# Editing a minibinder against an AB hydrolase-1 domain

The target is an AB hydrolase-1 domain-containing protein.

Target sequence: MGRIMAANDNTGERSGRDARTTRRPLLRAAGTTLIGGGGLAATTGAASAQVDTPDVIEVNDGFFGWSADGSLPVTDELFVFIHGWFGDTTVSSQASTVQNALESGGYTPTESVAIEWPATNVNYLGAESDTEDVGAVVADLVEDFDDAGGGNVRLVGHSLGGRCVYWTATKLGSDSGIETVAGLGTAAHGSEICGEPWNAGLGTACEVRNYHSQNDSMVGSAYGGIGDTALGTDGAGCSPASNYSDVDVTGSVGSHLEYLGDDAVGSDLADAITTGGCE

Starting binder sequence: MSRRERRRARELRRFKRFILTLIRLLFYELVKWLFPGDPEGQREVERVFERLLRRFRAKVDSIDESNYDDILDRLQDEFEDVIFLAIREAERRQ

Folding the sequences together gives this model.
Amino acid sequence: MGRIMAANDNTGERSGRDARTTRRPLLRAAGTTLIGGGGLAATTGAASAQVDTPDVIEVNDGFFGWSADGSLPVTDELFVFIHGWFGDTTVSSQASTVQNALESGGYTPTESVAIEWPATNVNYLGAESDTEDVGAVVADLVEDFDDAGGGNVRLVGHSLGGRCVYWTATKLGSDSGIETVAGLGTAAHGSEICGEPWNAGLGTACEVRNYHSQNDSMVGSAYGGIGDTALGTDGAGCSPASNYSDVDVTGSVGSHLEYLGDDAVGSDLADAITTGGCE
Amino acid sequence: MSRRERRRARELRRFKRFILTLIRLLFYELVKWLFPGDPEGQREVERVFERLLRRFRAKVDSIDESNYDDILDRLQDEFEDVIFLAIREAERRQ
Repeated sequence: MGRIMAANDNTGERSGRDARTTRRPLLRAAGTTLIGGGGLAATTGAASAQVDTPDVIEVNDGFFGWSADGSLPVTDELFVFIHGWFGDTTVSSQASTVQNALESGGYTPTESVAIEWPATNVNYLGAESDTEDVGAVVADLVEDFDDAGGGNVRLVGHSLGGRCVYWTATKLGSDSGIETVAGLGTAAHGSEICGEPWNAGLGTACEVRNYHSQNDSMVGSAYGGIGDTALGTDGAGCSPASNYSDVDVTGSVGSHLEYLGDDAVGSDLADAITTGGCE
Repeated sequence: MSRRERRRARELRRFKRFILTLIRLLFYELVKWLFPGDPEGQREVERVFERLLRRFRAKVDSIDESNYDDILDRLQDEFEDVIFLAIREAERRQ
């Protein structure tokens, strides 16, 4: 498709390489020096200057297959953010914006991490397909976090990153779990969470919340159709599990990126985290 | 051309038009993110991006299974250049 990739072998053997992961240093260097985005630098004045930027863990398809360049910090309340298509160029500002919205809603994590994966890829179907591998690596990170004695994980994904969080839940082993899984404008069909591949994995999360907006024309253009829904636009179109909620934010989210700093999203999710009993 | 080959060609054509639509929608969202409250900065970067799309429209129309990877690689390289320029311009205007 848009890349030359070999099959990934999780037994530690090299499966191939993706030359595109080495072509990203310029965008990362430019992205890491950008202090603004989504209004963070312009709207955050003195108060925002006091909030630490989430640490970034890179997930890449390298010489030995998909892997992470770090581990989740062991802590009581961990916020983890996964960006969507082209979001790797602005991952730090996106993650900070979501964290700020949660803090304004009453939830302050002990530590925060942003997962950066190669999503600046004009081959949308390739990027969509990669979300399964990214989710598998994040599941390994969560399992290691749990094995090291970590507390609660609040995993939030936007757009294609929403696919990543559902894949994470699906890939988790039976001895691990995630306290909160949230999708913001998730780029998927509702059938994917109503059935295969993600329905069977919902039980590994204590709570699952899907934030969706009828104004999300990006997701609405790519997903849905006859007999199905666009998950990030319409919701699931079914009742996938007892721990799952579709949260309609059409009234406050006017476009595909607006979920990230939206006060209604931040308040609803913070309330779910702090009062929902998922610890 | 066989019936199966005609169906595949039709599906590829629809995919090609679909992908440019998604790239455009996403880029305009990214520009709003990079240039909050700065419509002049937004328009400047959008002009560069629209020139890129015009150059690639004919190339995308000619995509088939034999040239798909090459055309996407070229689009990838030029689009990364536009993203880099947008980030640099956003930093300069801040």

Every structure and binding outcome here is a prediction from a modelled interface, not a measurement.

## The end of helix 1

The first candidate makes two edits in the binder's helix 1, E29L and W33H, and predicted affinity falls sharply. In the starting design, Glu29 hydrogen-bonds to the target's Ser255 and the backbone of Leu257. Binder Trp33 lies against a patch that includes target Thr90, Leu257 and Leu260, and hydrogen-bonds to Ser93. Leucine's side chain cannot form hydrogen bonds and histidine offers less surface than tryptophan, so either edit could be costly, but the candidate cannot be placed reliably on the target.

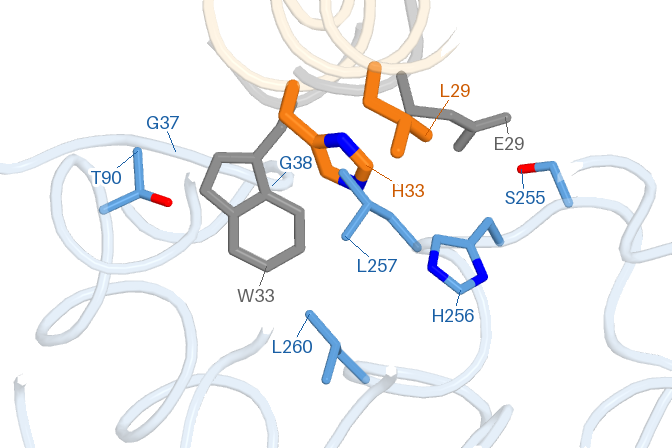
E29L and W33H are overlaid on the earlier pose near target Thr90, Ser255 and Leu257, with old side chains gray, new ones orange and target residues blue. Here and below, any dashes link polar atoms that lie close in one sampled model; the text goes by what most predictions agree on, which may be fewer bonds.

With W33T alone, the modelled interface deteriorates badly. The small threonine only grazes target Leu34, leaving the tryptophan's patch behind. The binder shifts, and its Glu29 loses the bond to the backbone of target Leu257. The large ring probably helps hold this end of the helix in place.

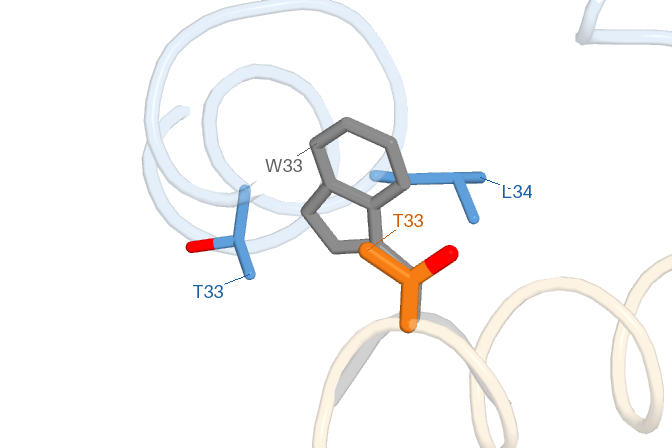
W33T is shown near target Thr33 and Leu34, with the old binder overlaid on the new pose.

Next comes E29H on its own, which sends predicted affinity far down. No dependable pose emerges, so the new contacts are unknown. A plausible reading is that a bulky, mostly neutral ring is a poor substitute for a carboxylate that accepts hydrogen bonds from the target. The starting sequence remains the working design.

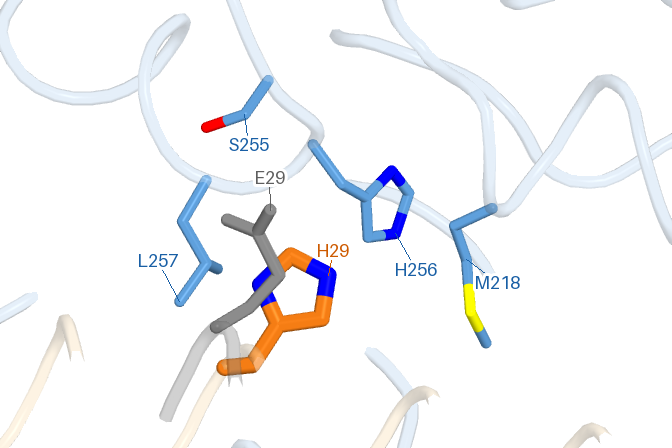
E29H is overlaid on the earlier pose beside target Ser255, His256 and Leu257.

## Around the target's Trp85 and Val122

This candidate pairs I23L in helix 1 with L72K in helix 3, and predicted affinity rises. Binder Leu23 keeps the isoleucine's contacts with target Trp85 and Val122 and also reaches Phe86, perhaps because its different branching suits this hydrophobic patch. Binder Lys72 only brushes target Val122 and Asn123, whereas the leucine rested against Asn123.

Elsewhere, binder Glu80 gains contact with target Thr120, while helix 1 gives up contacts with target Leu125 and Ala222. Neither edit can take the credit alone, and both enter the working design.

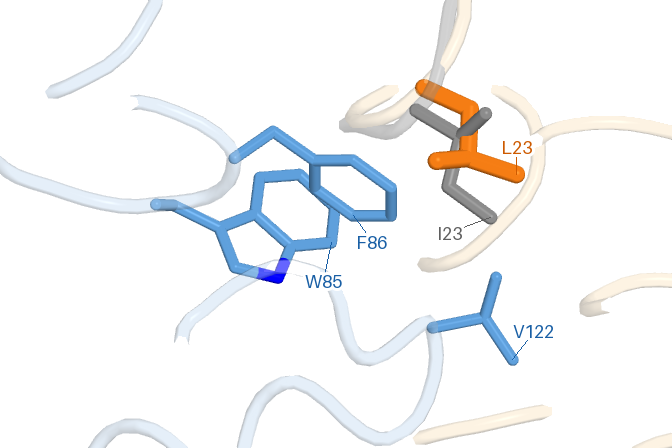
I23L is shown with target Trp85, Phe86 and Val122.

## The binder's C-terminal end and the middle of helix 1

E91H, near the end of helix 3, brings a steep fall in predicted affinity. The glutamate makes only glancing contact with target Leu34, and the histidine version has no trustworthy placement. The contacts do not explain so large a loss.

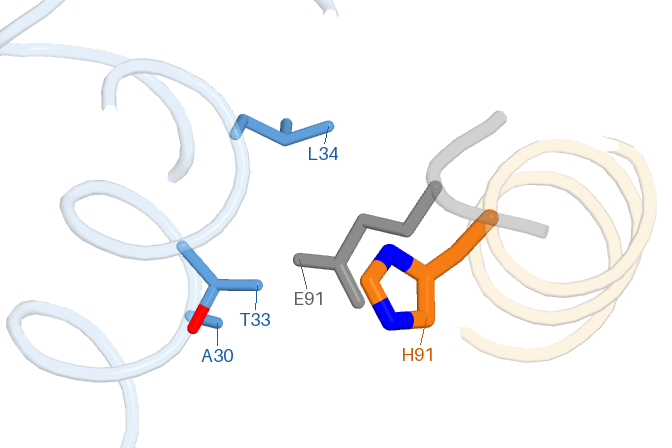
E91H is overlaid on the earlier pose near target Ala30, Thr33 and Leu34.

When L25F in helix 1 is combined with the reversion K72L, the modelled interface deteriorates. Binder Phe25 meets target Ser217 and Met218, as the leucine did, and the restored Leu72 settles against target Val122 and Asn123. Farther along helix 1, however, Glu29 and Lys32 lose contacts with target Ser255, and Trp33 loses target Leu257. Added hydrophobic bulk in one place may cost fit in another.

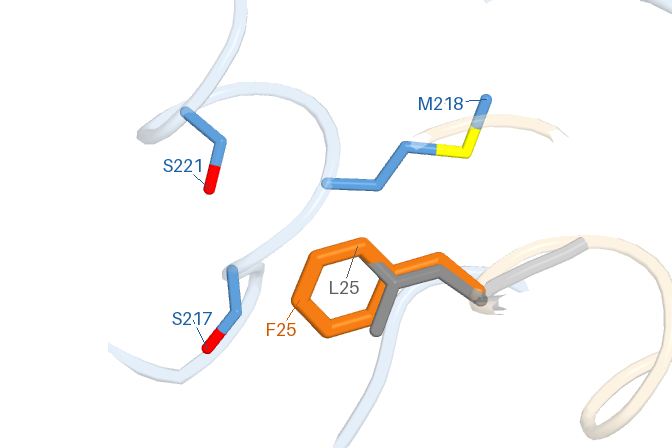
L25F is shown beside target Ser217, Met218 and Ser221, with the old binder overlaid on the new pose.

The next candidate adds two arginines, T21R in helix 1 and Q94R at the binder's C-terminus. Predicted affinity falls. Position 21 has no lasting contact in either form, and position 94 trades a light touch on target Gly38 and Gly39 for one on Thr33 and Gly36. The pose moves and hydrogen bonds to target Ser255 and Ser93 disappear, which may matter more than anything the arginines touch.

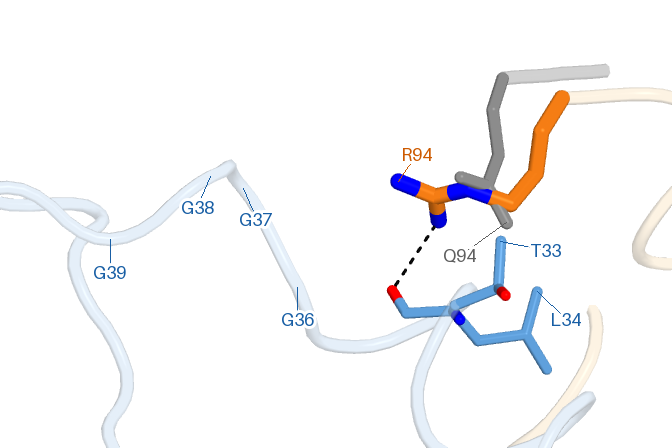
Q94R is shown near target Thr33, Gly36, Gly38 and Gly39.

F84Y adds a hydroxyl to a ring on helix 3 and leaves predicted affinity about level. The binder shifts, and the ring skims target Arg23 instead of Leu27. Such marginal contact probably gives the hydroxyl little to do. The working design still carries only I23L and L72K.

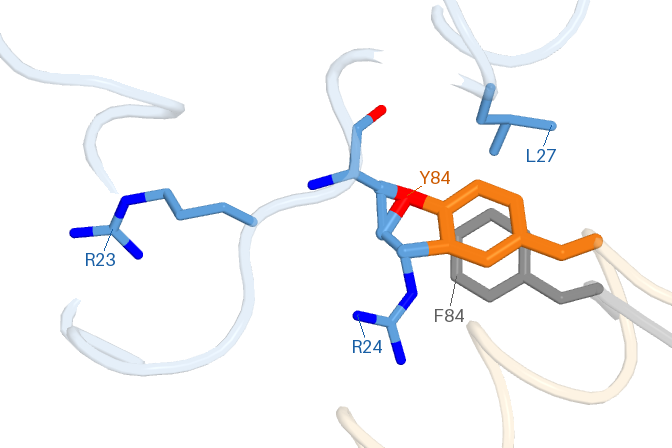
F84Y is shown with target Arg23, Arg24 and Leu27.

## Along the target's Thr89 to Thr97 helix

Two large aromatics arrive together, L34Y in helix 1 and E80W in helix 3, and the modelled interface deteriorates severely. Binder Tyr34 hydrogen-bonds to target Thr89 and leans on Thr90, which the leucine hardly reached. Binder Trp80 meets target Arg24, Thr89 and Thr120, but the glutamate's salt bridge to target Arg23 is gone. The pose also changes, taking binder Ile83 off target Thr89. The new contacts apparently fail to repay what they displace.

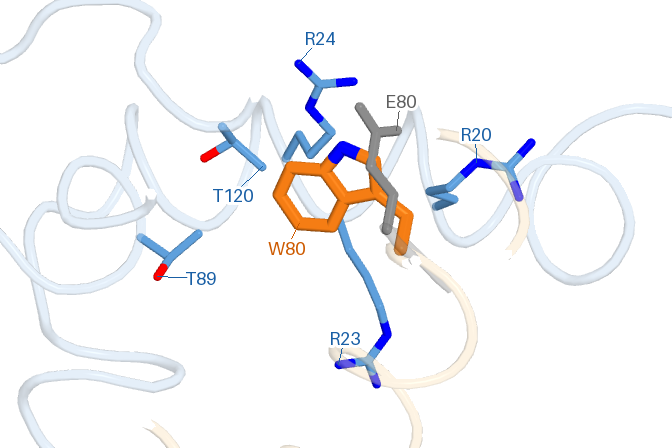
E80W is shown among target Arg23, Arg24, Thr89 and Thr120.

With W33F plus S62D in helix 2, predicted affinity holds roughly steady. Binder Phe33 covers most of the tryptophan's patch, including target Leu257 and Leu260, though it lacks the Thr90 contact and the hydrogen bond to Ser93. In the shifted pose, binder Ile87 picks up target Thr90, while position 62 makes no consistent contact before or after. This suggests that a hydrophobic ring at position 33 matters more than its hydrogen bond. Neither edit is kept.

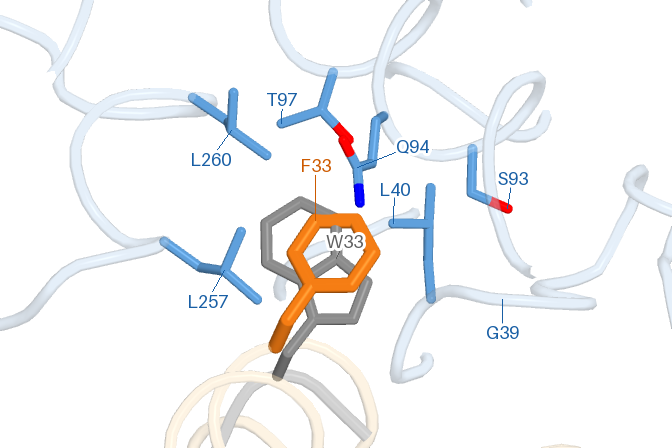
W33F is shown with target Ser93, Gln94, Thr97, Leu257 and Leu260.

Another candidate combines W33N with P36M in the loop after helix 1, and predicted affinity plunges. It cannot be positioned with confidence, so only the old contacts offer clues. Binder Pro36 scarcely meets target Thr43, whereas Trp33 covers a broad surface. Replacing that ring with a small polar amide is the likelier cause, although removing the proline could also alter the loop.

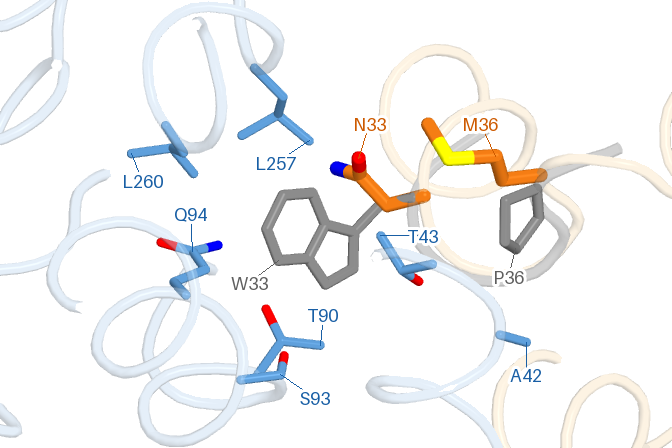
W33N and P36M are overlaid on the earlier pose near target Thr43, Ser93, Leu257 and Leu260.

## Beside the target's His256 and Met218

E29D shortens the acidic side chain on helix 1 by one carbon, and the modelled interface improves. Binder Glu29 hydrogen-bonds to target Ser255 and the backbones of His256 and Leu257. Of these bonds, Asp29 keeps only the one to His256, while still resting against His256 and Leu257. Binder Leu30 gains contact with target Leu257, though other contacts lapse, including binder Lys32's bond to target Ser255.

Hydrogen bonds alone therefore do not explain the gain. The shorter, less flexible side chain may hold its carboxylate in place at a lower cost. E29D joins the working design.

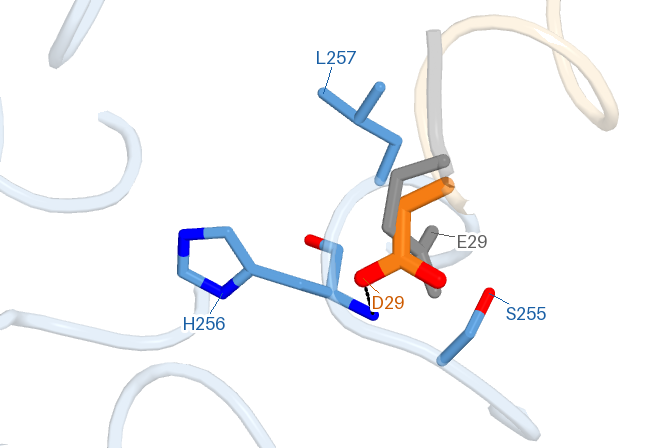
E29D is shown beside target Ser255, His256 and Leu257.

The pair L25F and K72L returns, now alongside Asp29, and predicted affinity falls again. Binder Phe25 reaches nothing beyond the leucine's partners, target Ser217 and Met218, and Leu72 has less contact with target Val122 than the lysine does. As the pose adjusts, binder Leu22 trades target Met218 for Ala222, and binder Ile83 loses target Phe86. Disturbed packing may account for the decline, and the pair is set aside.

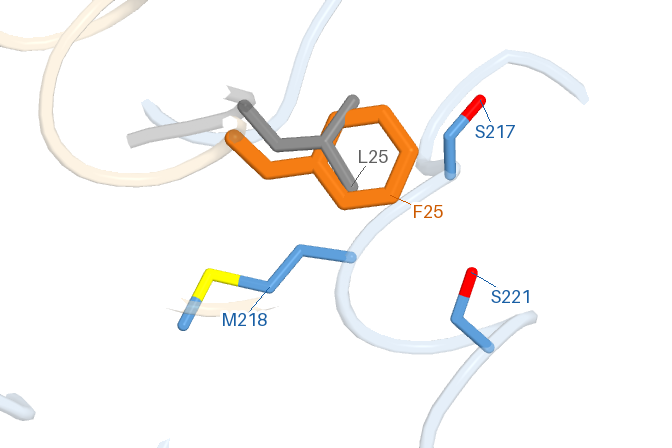
L25F is shown with target Ser217, Met218 and Ser221.

## The hydrophobic face and its edges

After F79L in helix 3, the modelled interface deteriorates. Both side chains sit against target Phe86, but the binder moves and its Leu23 exchanges target Val122 for Phe86. The larger, flatter phenylalanine may be the better match for the target's ring, and it stays in the working design.

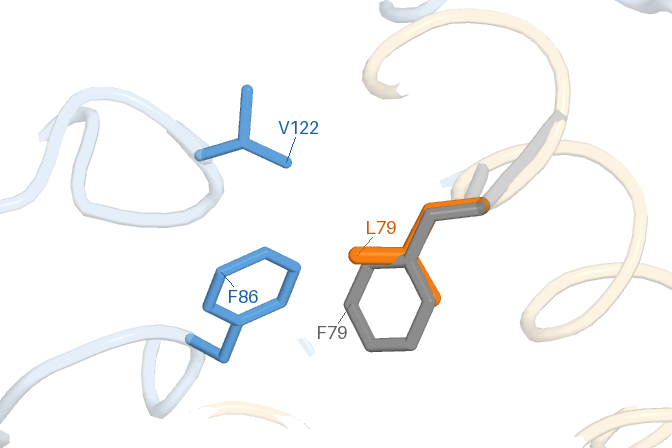
F79L is shown near target Phe86 and Val122, with the old binder overlaid on the new pose.

Combining L25F with W33F leaves predicted affinity essentially unchanged. In a shifted pose, binder Phe25 adds target Ser221 to the leucine's contacts, while Phe33 keeps target Ser93, Gln94 and Leu260 but loses Thr90 and Leu257. Since Phe25 is tolerated here, K72L may be the costly half of the earlier pair, though no candidate tests it alone. The working design stays as it is.

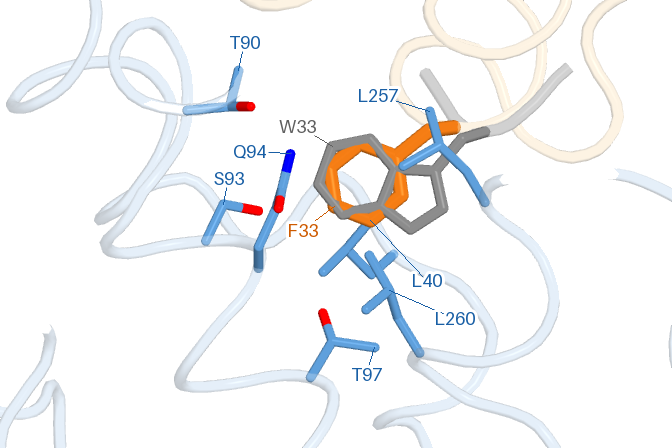
W33F is shown among target Thr90, Ser93, Gln94, Leu257 and Leu260.

F18W enlarges a ring earlier in helix 1, and the modelled interface fares about the same. Binder Phe18 has no persistent target contact at this stage, and the tryptophan just reaches target Ser221 as the pose shifts. The position seems too peripheral to reward extra size, and the edit is not carried forward.

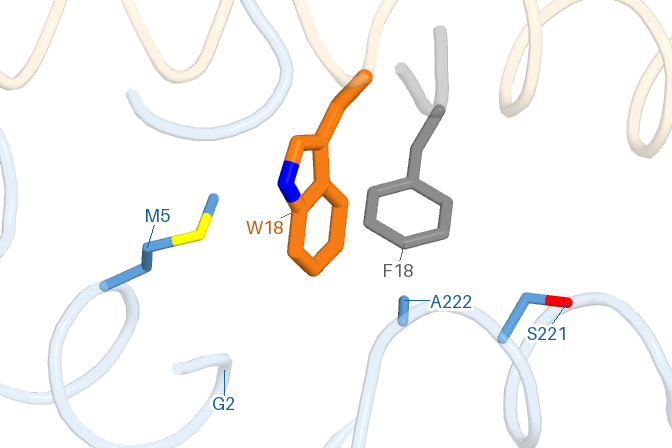
F18W is shown near target Ser221 and Ala222.

With F15E and L34V, both in helix 1, predicted affinity falls. Binder position 15 stays at the fringe, brushing target Asn123 and Leu125 instead of Val122 and Asn123. Binder Val34 loses the leucine's faint contact with target Ile35 and Gly37. The binder also repositions, gaining some contacts in the middle of helix 1 but parting Trp33 from target Thr90 and Ile83 from target Thr89. Those losses may explain the result, but cannot be assigned to either edit.

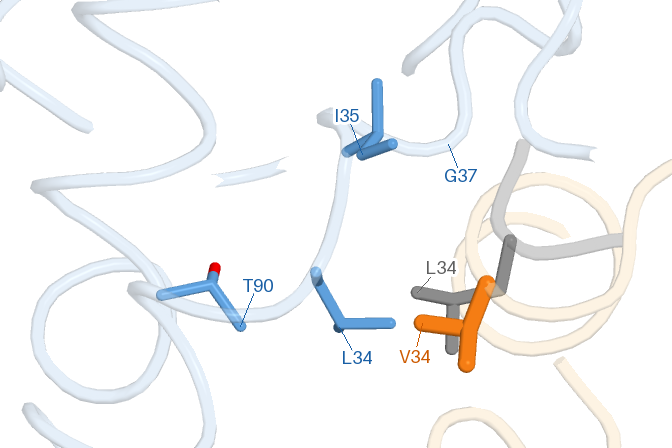
Binder edit L34V is shown with target Leu34, Ile35, Gly37 and Thr90.

## The whole interface

The best design overall carries I23L, E29D and L72K, and its predicted affinity is far higher than that of the starting binder.

Final binder sequence: MSRRERRRARELRRFKRFILTLLRLLFYDLVKWLFPGDPEGQREVERVFERLLRRFRAKVDSIDESNYDDIKDRLQDEFEDVIFLAIREAERRQ

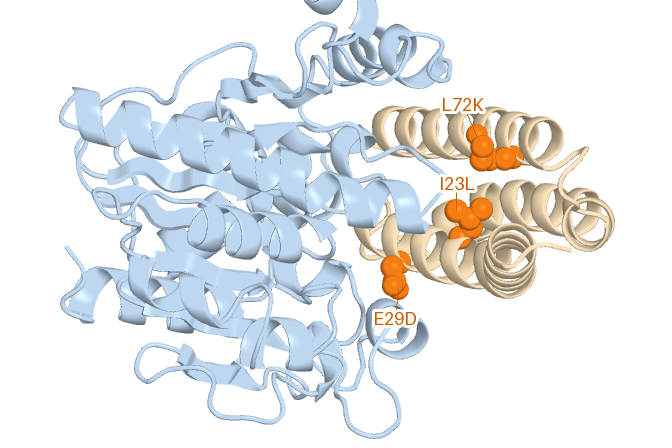
The final complex is shown with the target pale blue, the binder pale orange and the side chains changed by I23L, E29D and L72K as orange spheres.

The predictions favor a binder that presents a hydrophobic face on helices 1 and 3. Its Ile19, Leu22, Leu23 and Leu26 gather around target Trp85, Leu25 meets target Met218, and Phe79 and Ile83 cover target Phe86. Phenylalanine is preferred to leucine at position 79, and Leu23 and Lys72 are favored as a pair. Polar contacts complete the modelled interface, with binder Gln76 bonding to the backbones of target Thr120 and Val122, and binder Asp81 forming a salt bridge with target Arg23.

Toward the end of helix 1, the predictions favor an acid at position 29, preferably aspartate, facing the backbone of target His256. Position 33 calls for a large hydrophobic ring, either tryptophan or, in the pairings tried, phenylalanine.

They argue against small or polar residues at binder position 33, histidine at 29 or 91, and bulky aromatics at 34 and 80 together. The pairs L25F with K72L, T21R with Q94R, and F15E with L34V are also disfavored. Larger rings at peripheral positions 18 and 84 bring no predicted gain, so this target appears to reward well-fitted side chains more than added bulk.